# Nanobody substitutions against a Giardia LSM protein

The target is the LSM domain-containing protein of *Giardia intestinalis*.

Target sequence: MIDATAWLGMELCVHTKKGDVLTGTLLAMEQNGSMILFHVSQQVNTHGNADLEEMLPIKRPSIYINRSDIERILALALPGEVSRPNENVIM

Starting nanobody sequence: EVQLVESGGGLVQPGRSLTLSCAASGFTSSDSVEGWYRQAPGKQRELVAAIYSGRTWYADSVKGRFTISRDNAKNSIYLQMNSLRPEDTALYYCAAFDLTELRMYWGQGTQVTVSS

A model of the two together, with the target as the first chain:
């Protein structure tokens, strides 16, 4: 893992190459850009299927995202705007 | 190759002001989170201020006294430090997280010393 301590706790929105949208709190990142998010909400790519579009996002305590699966990333919250992982009561 | 170069540090009396600058080179137009960290002797590095797409965040210890800003034309990040206190004495680092390349960069730091 690289020294990502500067940016840990930042909230990210990750768009995957499969079209899923993952939001969560950055917990760790490898040198190649692969990462672990906590408190994850996953919106599955519905491919235009209306029944799937009405589904609620899938909640996960964490997820590992391979750099090769990442299409693009947005920062939703700066470090310090989101509770640190050791202060969260829900995983 | 991306390089971050800080300047503007120095020795100042309490209550005075300094402006730190961080010039980025090797950046193309990219989506990045930028910030200033500081590390006092014997302490852990702490985030002081961050900026992303016009949104800013400040540590409570500096809120109301420090202002982070970005000049896209100069590809530079600034930290305006007003009402400096002895406890602001630290090595100040500019940092960036390139969200396109998923790479993190640090400058070498600039020393700020606030002393009578």
């Amino acid at each position: 893992m690289i020294d990502a301590t500067a940016w840990l706790g930042m909230e990210l929105c990750v768009h995957t190459k499969k079209g899923d949208v993952l939001t969560g709190t950055l917990l760790a990142m490898e040198q190649n850009g692969s990462m672990i998010l906590f408190h994850v909400s996953q919106q599955v790519n519905t491919h235009g299927n209306a029944d799937l579009e009405e589904m609620l996002p899938i909640k996960r305590p964490s997820i590992y995202i391979n750099r090769s699966d990442i299409e693009r990333i947005l920062a939703l919250a700066l470090p310090g705007e989101v509770s640190r992982p050791n202060e969260n009561v829900i995983m | 190759e991306v390089q971050l170069v800080e300047s503007g540090g120095g020795l100042v009396q309490p209550g005075r002001s300094l402006t730190l600058s961080c010039a980025a080179s090797g950046f193309t137009s990219s989506d990045s989170v930028e910030g200033w960290y500081r590390q006092a002797p014997g302490k852990q590095r702490e985030l002081v201020a961050a900026i992303y797409s016009g949104r800013t965040w400040y540590a409570d210890s500096v809120k109301g006294r420090f202002t982070i800003s970005r000049d896209n034309a100069k590809n530079s990040i600034y930290l305006q430090m007003n009402s400096l206190r002895p406890e602001d004495t630290a090595l100040y680092y500019c940092a960036a997280f390139d969200l396109t390349e998923l790479r993190m960069y640090w400058g070498q730091g600039t020393q700020v010393t606030v002393s009578s």

All structures here are computer models, and every effect on binding is predicted from them rather than measured.

## CDR1 and the target strand

What does D31N, in the binder's CDR1, do?

It is predicted to be beneficial. Asp31 only grazes target Ile73, whereas Asn31 hydrogen-bonds to that strand residue's backbone, probably because an amide can donate a hydrogen bond and a carboxylate cannot. Elsewhere, binder Tyr52 gains a bond to the backbone of target Ala75, and some CDR3 packing shifts. D31N enters the parent sequence, the best design so far, on which each new candidate is built.

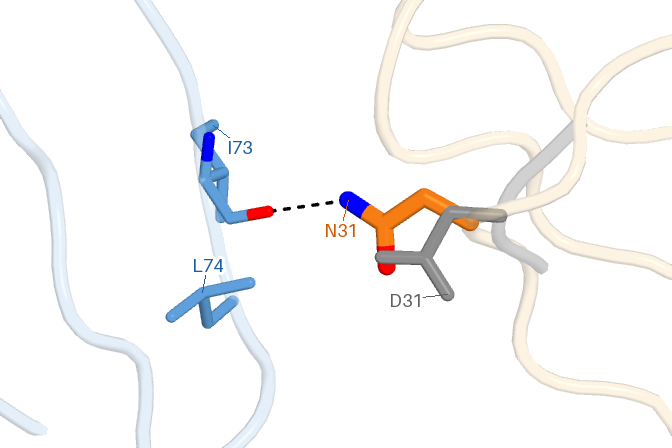
D31N beside target Ile73 and Leu74, with the old side chain gray, the new one orange and target residues blue. Each close-up shows one of several predicted models, with close polar atoms joined by dashes; only those that persist from model to model count as bonds in the text.

## The CDR2 and CDR3 surfaces

How does W57H, in CDR2, fare?

This substitution is predicted to be strongly deleterious. Trp57 lies against target loop residues Leu78, Gly80 and Glu81 and hydrogen-bonds to the Gly80 backbone. The smaller histidine may cover too little of the loop, but the candidate cannot be placed reliably enough to tell. Trp57 stays.

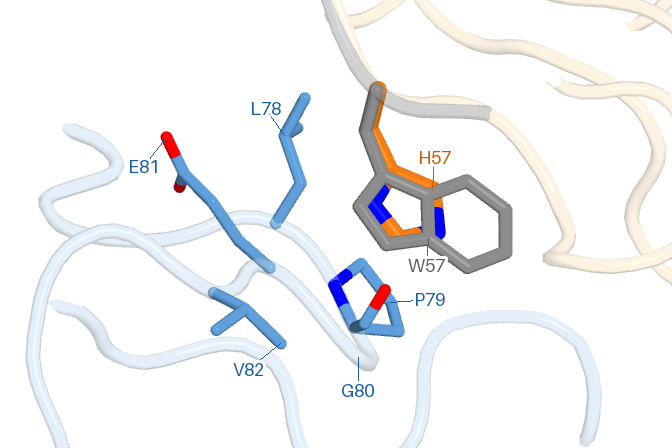
W57H, overlaid on the parent's pose, with target residues Leu78 to Val82.

What follows from M104E, in CDR3?

The change is predicted to be neutral. Met104 touches Ala4 and Trp7 of the target helix, while Glu104 retains only Trp7. Glutamate's methylene groups may replace enough of methionine's packing to compensate. The parent sequence keeps Met104.

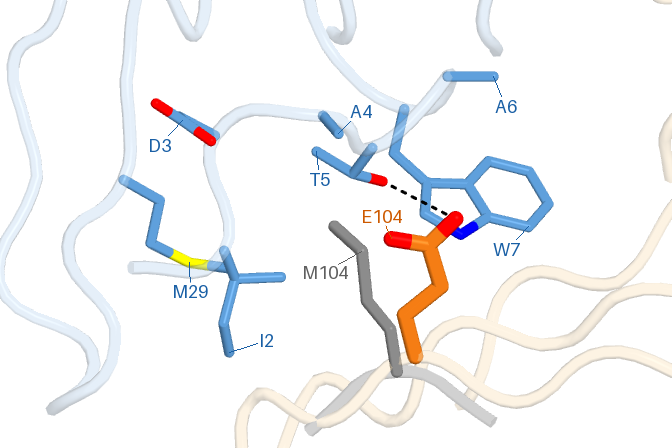
M104E with target residues Ile2 to Trp7 and Met29.

What is the effect of G54S/T56I, in CDR2?

Together they are predicted to be beneficial. Neither Gly54 nor Ser54 has a lasting target contact, and Ile56, like Thr56, only brushes target Leu78. The contacts do not explain the gain, and neither substitution can be credited alone. Both are carried forward.

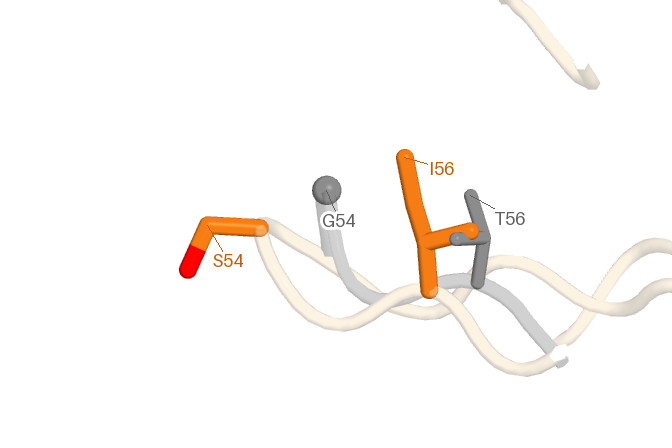
G54S/T56I, with no target residue near enough to draw.

How does W57H behave in this updated parent sequence?

Again it is predicted to be strongly deleterious. Trp57 rests on target Leu78, Gly80 and Glu81, and replacing it leaves no dependable model of the complex. The neighbouring CDR2 substitutions do not make histidine acceptable, and the candidate is dropped.

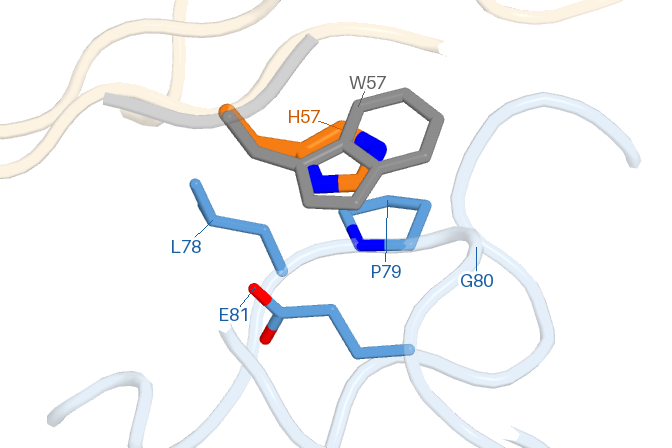
W57H, superimposed on the parent's pose, beside target residues Leu78 to Glu81.

What happens with W57H/F97L/M104E, spanning CDR2 and CDR3?

The combination is predicted to be beneficial. His57 preserves tryptophan's packing against target Leu78, Gly80 and Glu81 and hydrogen-bonds to the Gly80 backbone. Leu97 keeps phenylalanine's contacts with target Trp7 and Met29 but gives up Met10. Where Met104 touched target Ala4, Trp7 and Met29, Glu104 lies against Ile2 and Trp7 and hydrogen-bonds to Trp7 and the Asp3 backbone.

A carboxylate suits such indole and backbone NH donors. Yet neither M104E nor W57H helped alone, and F97L is never isolated, so the substitutions appear to depend on their context. All three join the parent sequence.

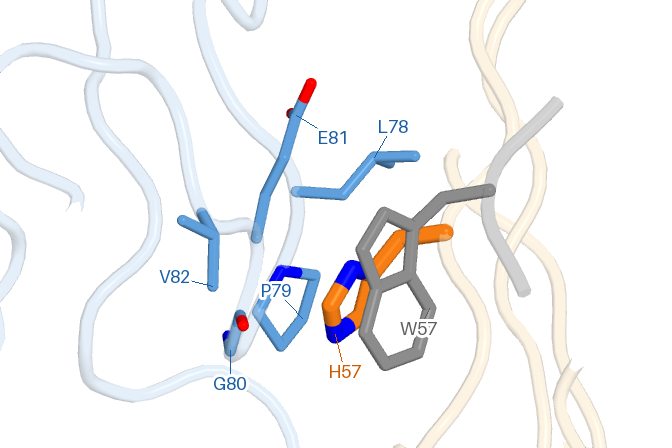
W57H with target residues Leu78 to Val82.

How does the CDR3 candidate A95M/L97E/E104L compare?

It is predicted to be strongly deleterious. Binder Ala95, Leu97 and Glu104 all touch target Trp7 in the parent, and the candidate has no trustworthy placement. Methionine may crowd that ring, glutamate at 97 may bury a charge, and leucine cannot make Glu104's side-chain hydrogen bonds. These causes cannot be separated, and none of the substitutions is kept.

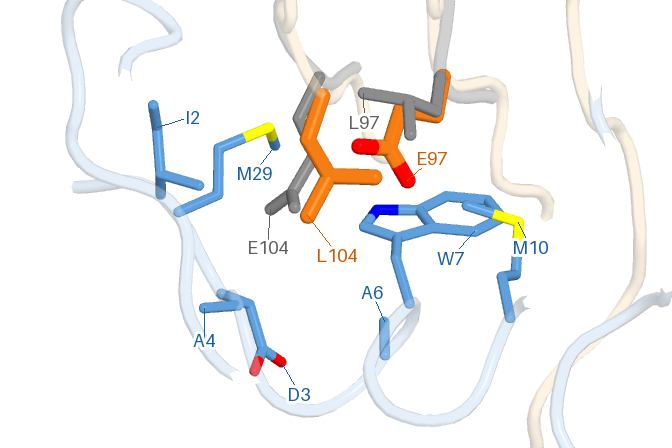
L97E/E104L, overlaid on the parent's pose, with target residues including Asp3, Trp7, Met10 and Met29.

## Along the target's strand and C-terminal loop

What does N31D, in CDR1, do at this stage?

The reversion is predicted to be strongly deleterious. Asn31's hydrogen bond to the target Ile73 backbone gives way to a glancing contact. Binder Tyr52 also loses its bond to target Ala75, and binder Leu99 its packing against target Ile73. This mirrors D31N and suggests that the amide steadies several contacts along the strand. Asn31 stays.

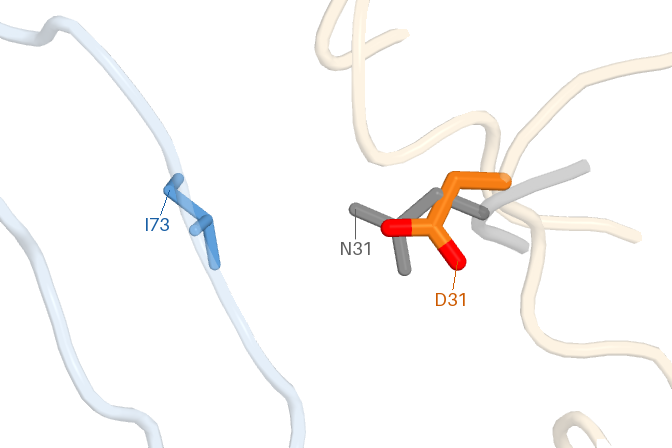
N31D beside target Ile73.

What comes of H57N/T100D/E104A, across CDR2 and CDR3?

This set is predicted to be deleterious. Asn57 loses histidine's packing against target Gly80, but still touches Leu78 and Glu81 and bonds to the Pro79 and Gly80 backbones. Binder residue 100 keeps its backbone hydrogen bond to target Arg67. Ala104 hardly reaches target Ile2, Asp3 and Trp7, and binder Leu97 loses target Met29.

Removing Glu104's packing and hydrogen bonds is a plausible cause, though it is not tested alone. The parent sequence stands.

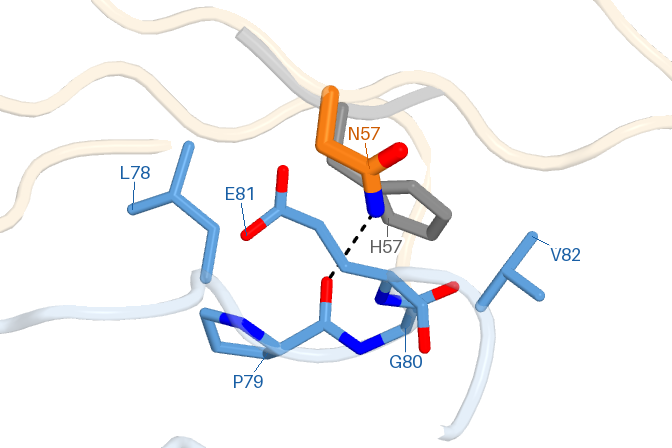
H57N with target residues Leu78 to Val82.

How does H57L, in CDR2, fare?

Leucine is predicted to be deleterious. It still meets target Leu78 and Glu81 but lacks histidine's packing and hydrogen bond at Gly80. Binder Leu47, Tyr52 and Ala95 also lose contact with target Pro79, Leu78 and Trp7, respectively, suggesting a wider shift in how the nanobody sits. His57 is retained.

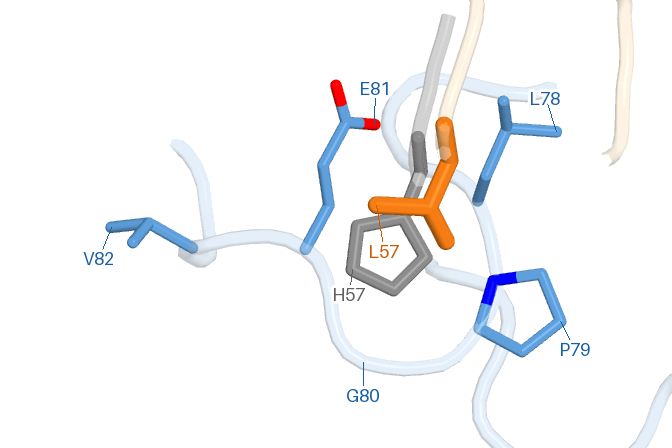
H57L with target residues Leu78 to Val82.

What is the effect of R55N, also in CDR2?

The exchange is predicted to be neutral. Arg55 bonds to the backbone of target Leu76, lies against Leu78 and forms a salt bridge with Glu81, while Asn55 merely grazes Leu78. The lost contacts do not account for the outcome, although polar interactions exposed to water often contribute little. Arg55 remains.

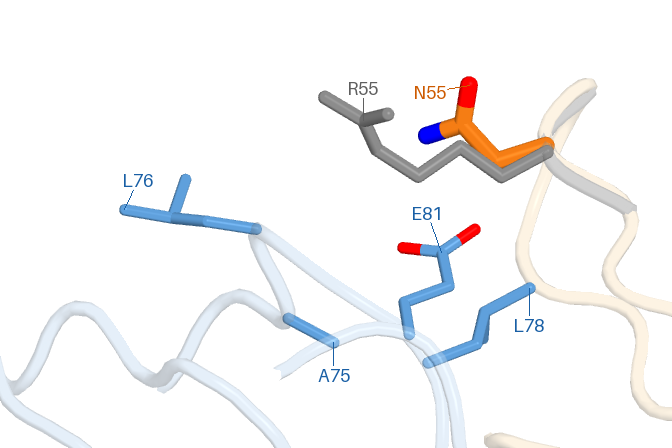
R55N with target Ala75, Leu76, Leu78 and Glu81.

What happens with Y52L/L99M, in CDR2 and CDR3?

The pair is predicted to be strongly deleterious. Binder Tyr52 covers target Ala75 and Leu78 and bonds to the Ala75 backbone, while binder Leu99 meets target Ile73. No reliable complex emerges for the candidate. Losing tyrosine's ring and hydroxyl could be responsible, but Met99 may contribute, and neither substitution is adopted.

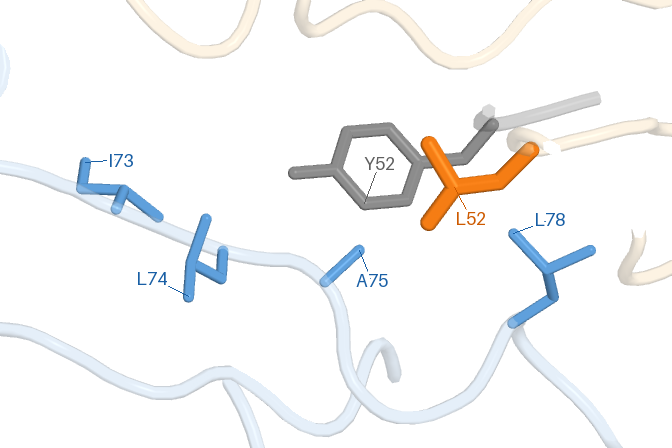
Y52L with target Ile73, Leu74, Ala75 and Leu78.

How does H57Y, in CDR2, compare with the parent sequence?

Tyrosine is predicted to be deleterious. Like histidine, it rests against target Leu78, Gly80 and Glu81, but it makes no hydrogen bond to Gly80. Binder Arg45 loses its salt bridge to target Asp3, while binder Glu104 gains a bond to the target Ala4 backbone. Together with H57L, this suggests that packing alone cannot replace a well-placed polar group in this parent. His57 stays.

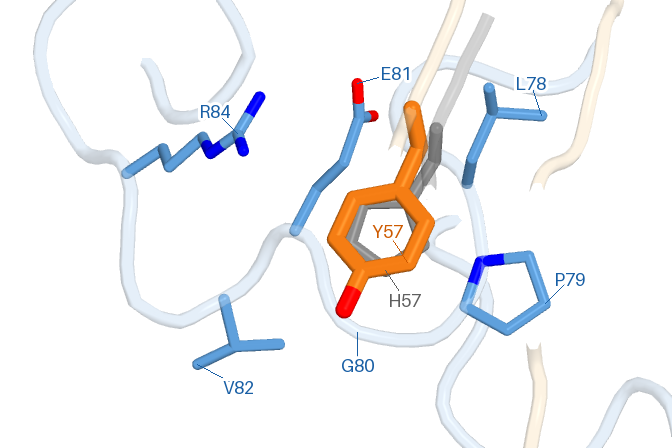
H57Y with target residues Leu78 to Val82 and Arg84.

## CDR3 and its neighbouring loops

What follows from I56Y/L97P/L99F, in CDR2 and CDR3?

These substitutions are predicted to be strongly deleterious. In the parent, Ile56 brushes target Leu78, Leu97 meets target Trp7 and Met29, and Leu99 meets target Ile73. The candidate's placement is too uncertain to give new contacts. Proline may distort CDR3, or the added rings may not fit. The candidate is set aside.

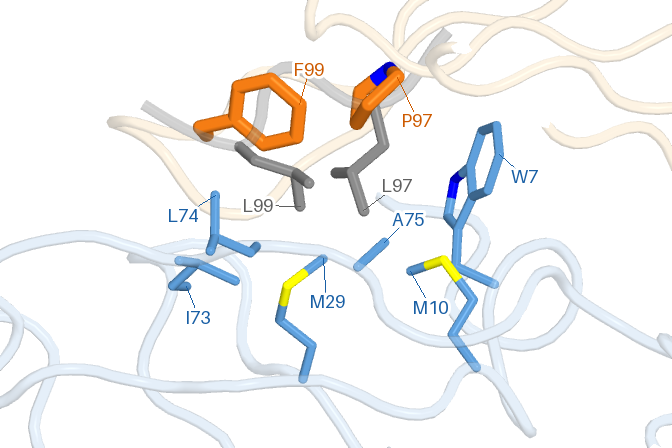
L97P/L99F, overlaid on the parent's pose, with target Trp7, Met10, Met29 and Ile73 to Ala75.

What does A96V, in CDR3, do?

It is predicted to be neutral. Alanine and valine both make only marginal contact with target Trp7, so the extra bulk probably lies outside the interface. The parent sequence keeps Ala96.

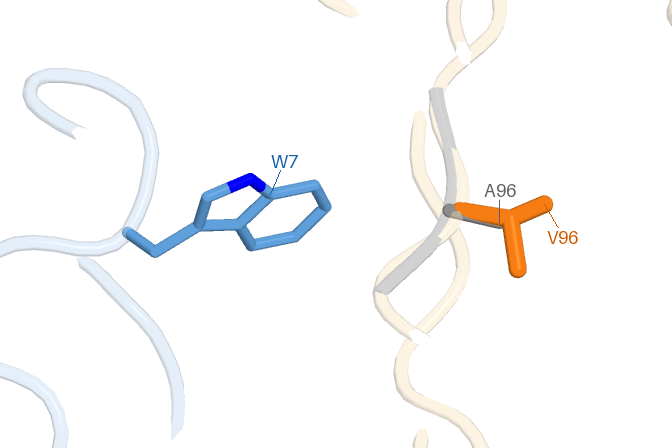
A96V beside target Trp7.

How does N31V/I51L/L102I, with a substitution in each CDR, fare?

The candidate is predicted to be strongly deleterious. Val31 loses asparagine's bond to the target Ile73 backbone, and Leu51 loses isoleucine's faint contact with target Leu78. Ile102 keeps leucine's contacts with target Gly33, Arg67 and Ile73 but trades Met35 for Ile2. Given N31D, the missing amide is a likely contributor, though the other changes may matter too. None is kept.

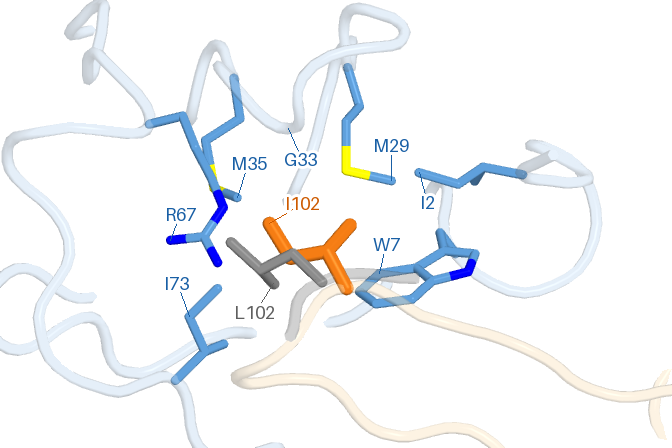
L102I with target residues including Ile2, Gly33, Met35, Arg67 and Ile73.

## The whole interface

The best design overall carries D31N/G54S/T56I/W57H/F97L/M104E. It is predicted to bind far better than the starting nanobody, with moderate confidence in the modelled interface.

Final sequence: EVQLVESGGGLVQPGRSLTLSCAASGFTSSNSVEGWYRQAPGKQRELVAAIYSSRIHYADSVKGRFTISRDNAKNSIYLQMNSLRPEDTALYYCAALDLTELREYWGQGTQVTVSS

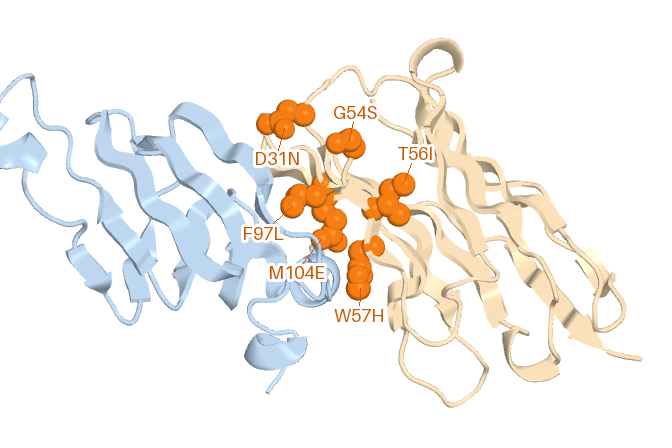
The final complex, with the target pale blue, the binder pale orange and side chains that differ from the start as orange spheres.

Along the target strand, the predictions favor side chains that hydrogen-bond to backbone. Binder Asn31, facing target Ile73, has the clearest support. Binder Tyr52, facing target Ala75, also appears useful, though it is never changed alone.

Around target Trp7, they favor binder Ala95 and Leu97 for nonpolar packing, with Glu104 accepting hydrogen bonds. Binder Val33, Tyr37 and Trp106 add untested contacts to the same helix, and Leu99 and Leu102 cover target Ile73. At the target's Leu78 to Glu81 loop, binder His57 is preferred to leucine or tyrosine, but it succeeds in replacing tryptophan only alongside F97L/M104E. Binder Ser54 and Ile56 are favored as a pair, while R55N and A96V are tolerated.

The predictions argue against removing the binder's amide at 31, introducing W57H alone, or combining bulky, charged or proline replacements at binder positions 95, 97 and 99 as tried here.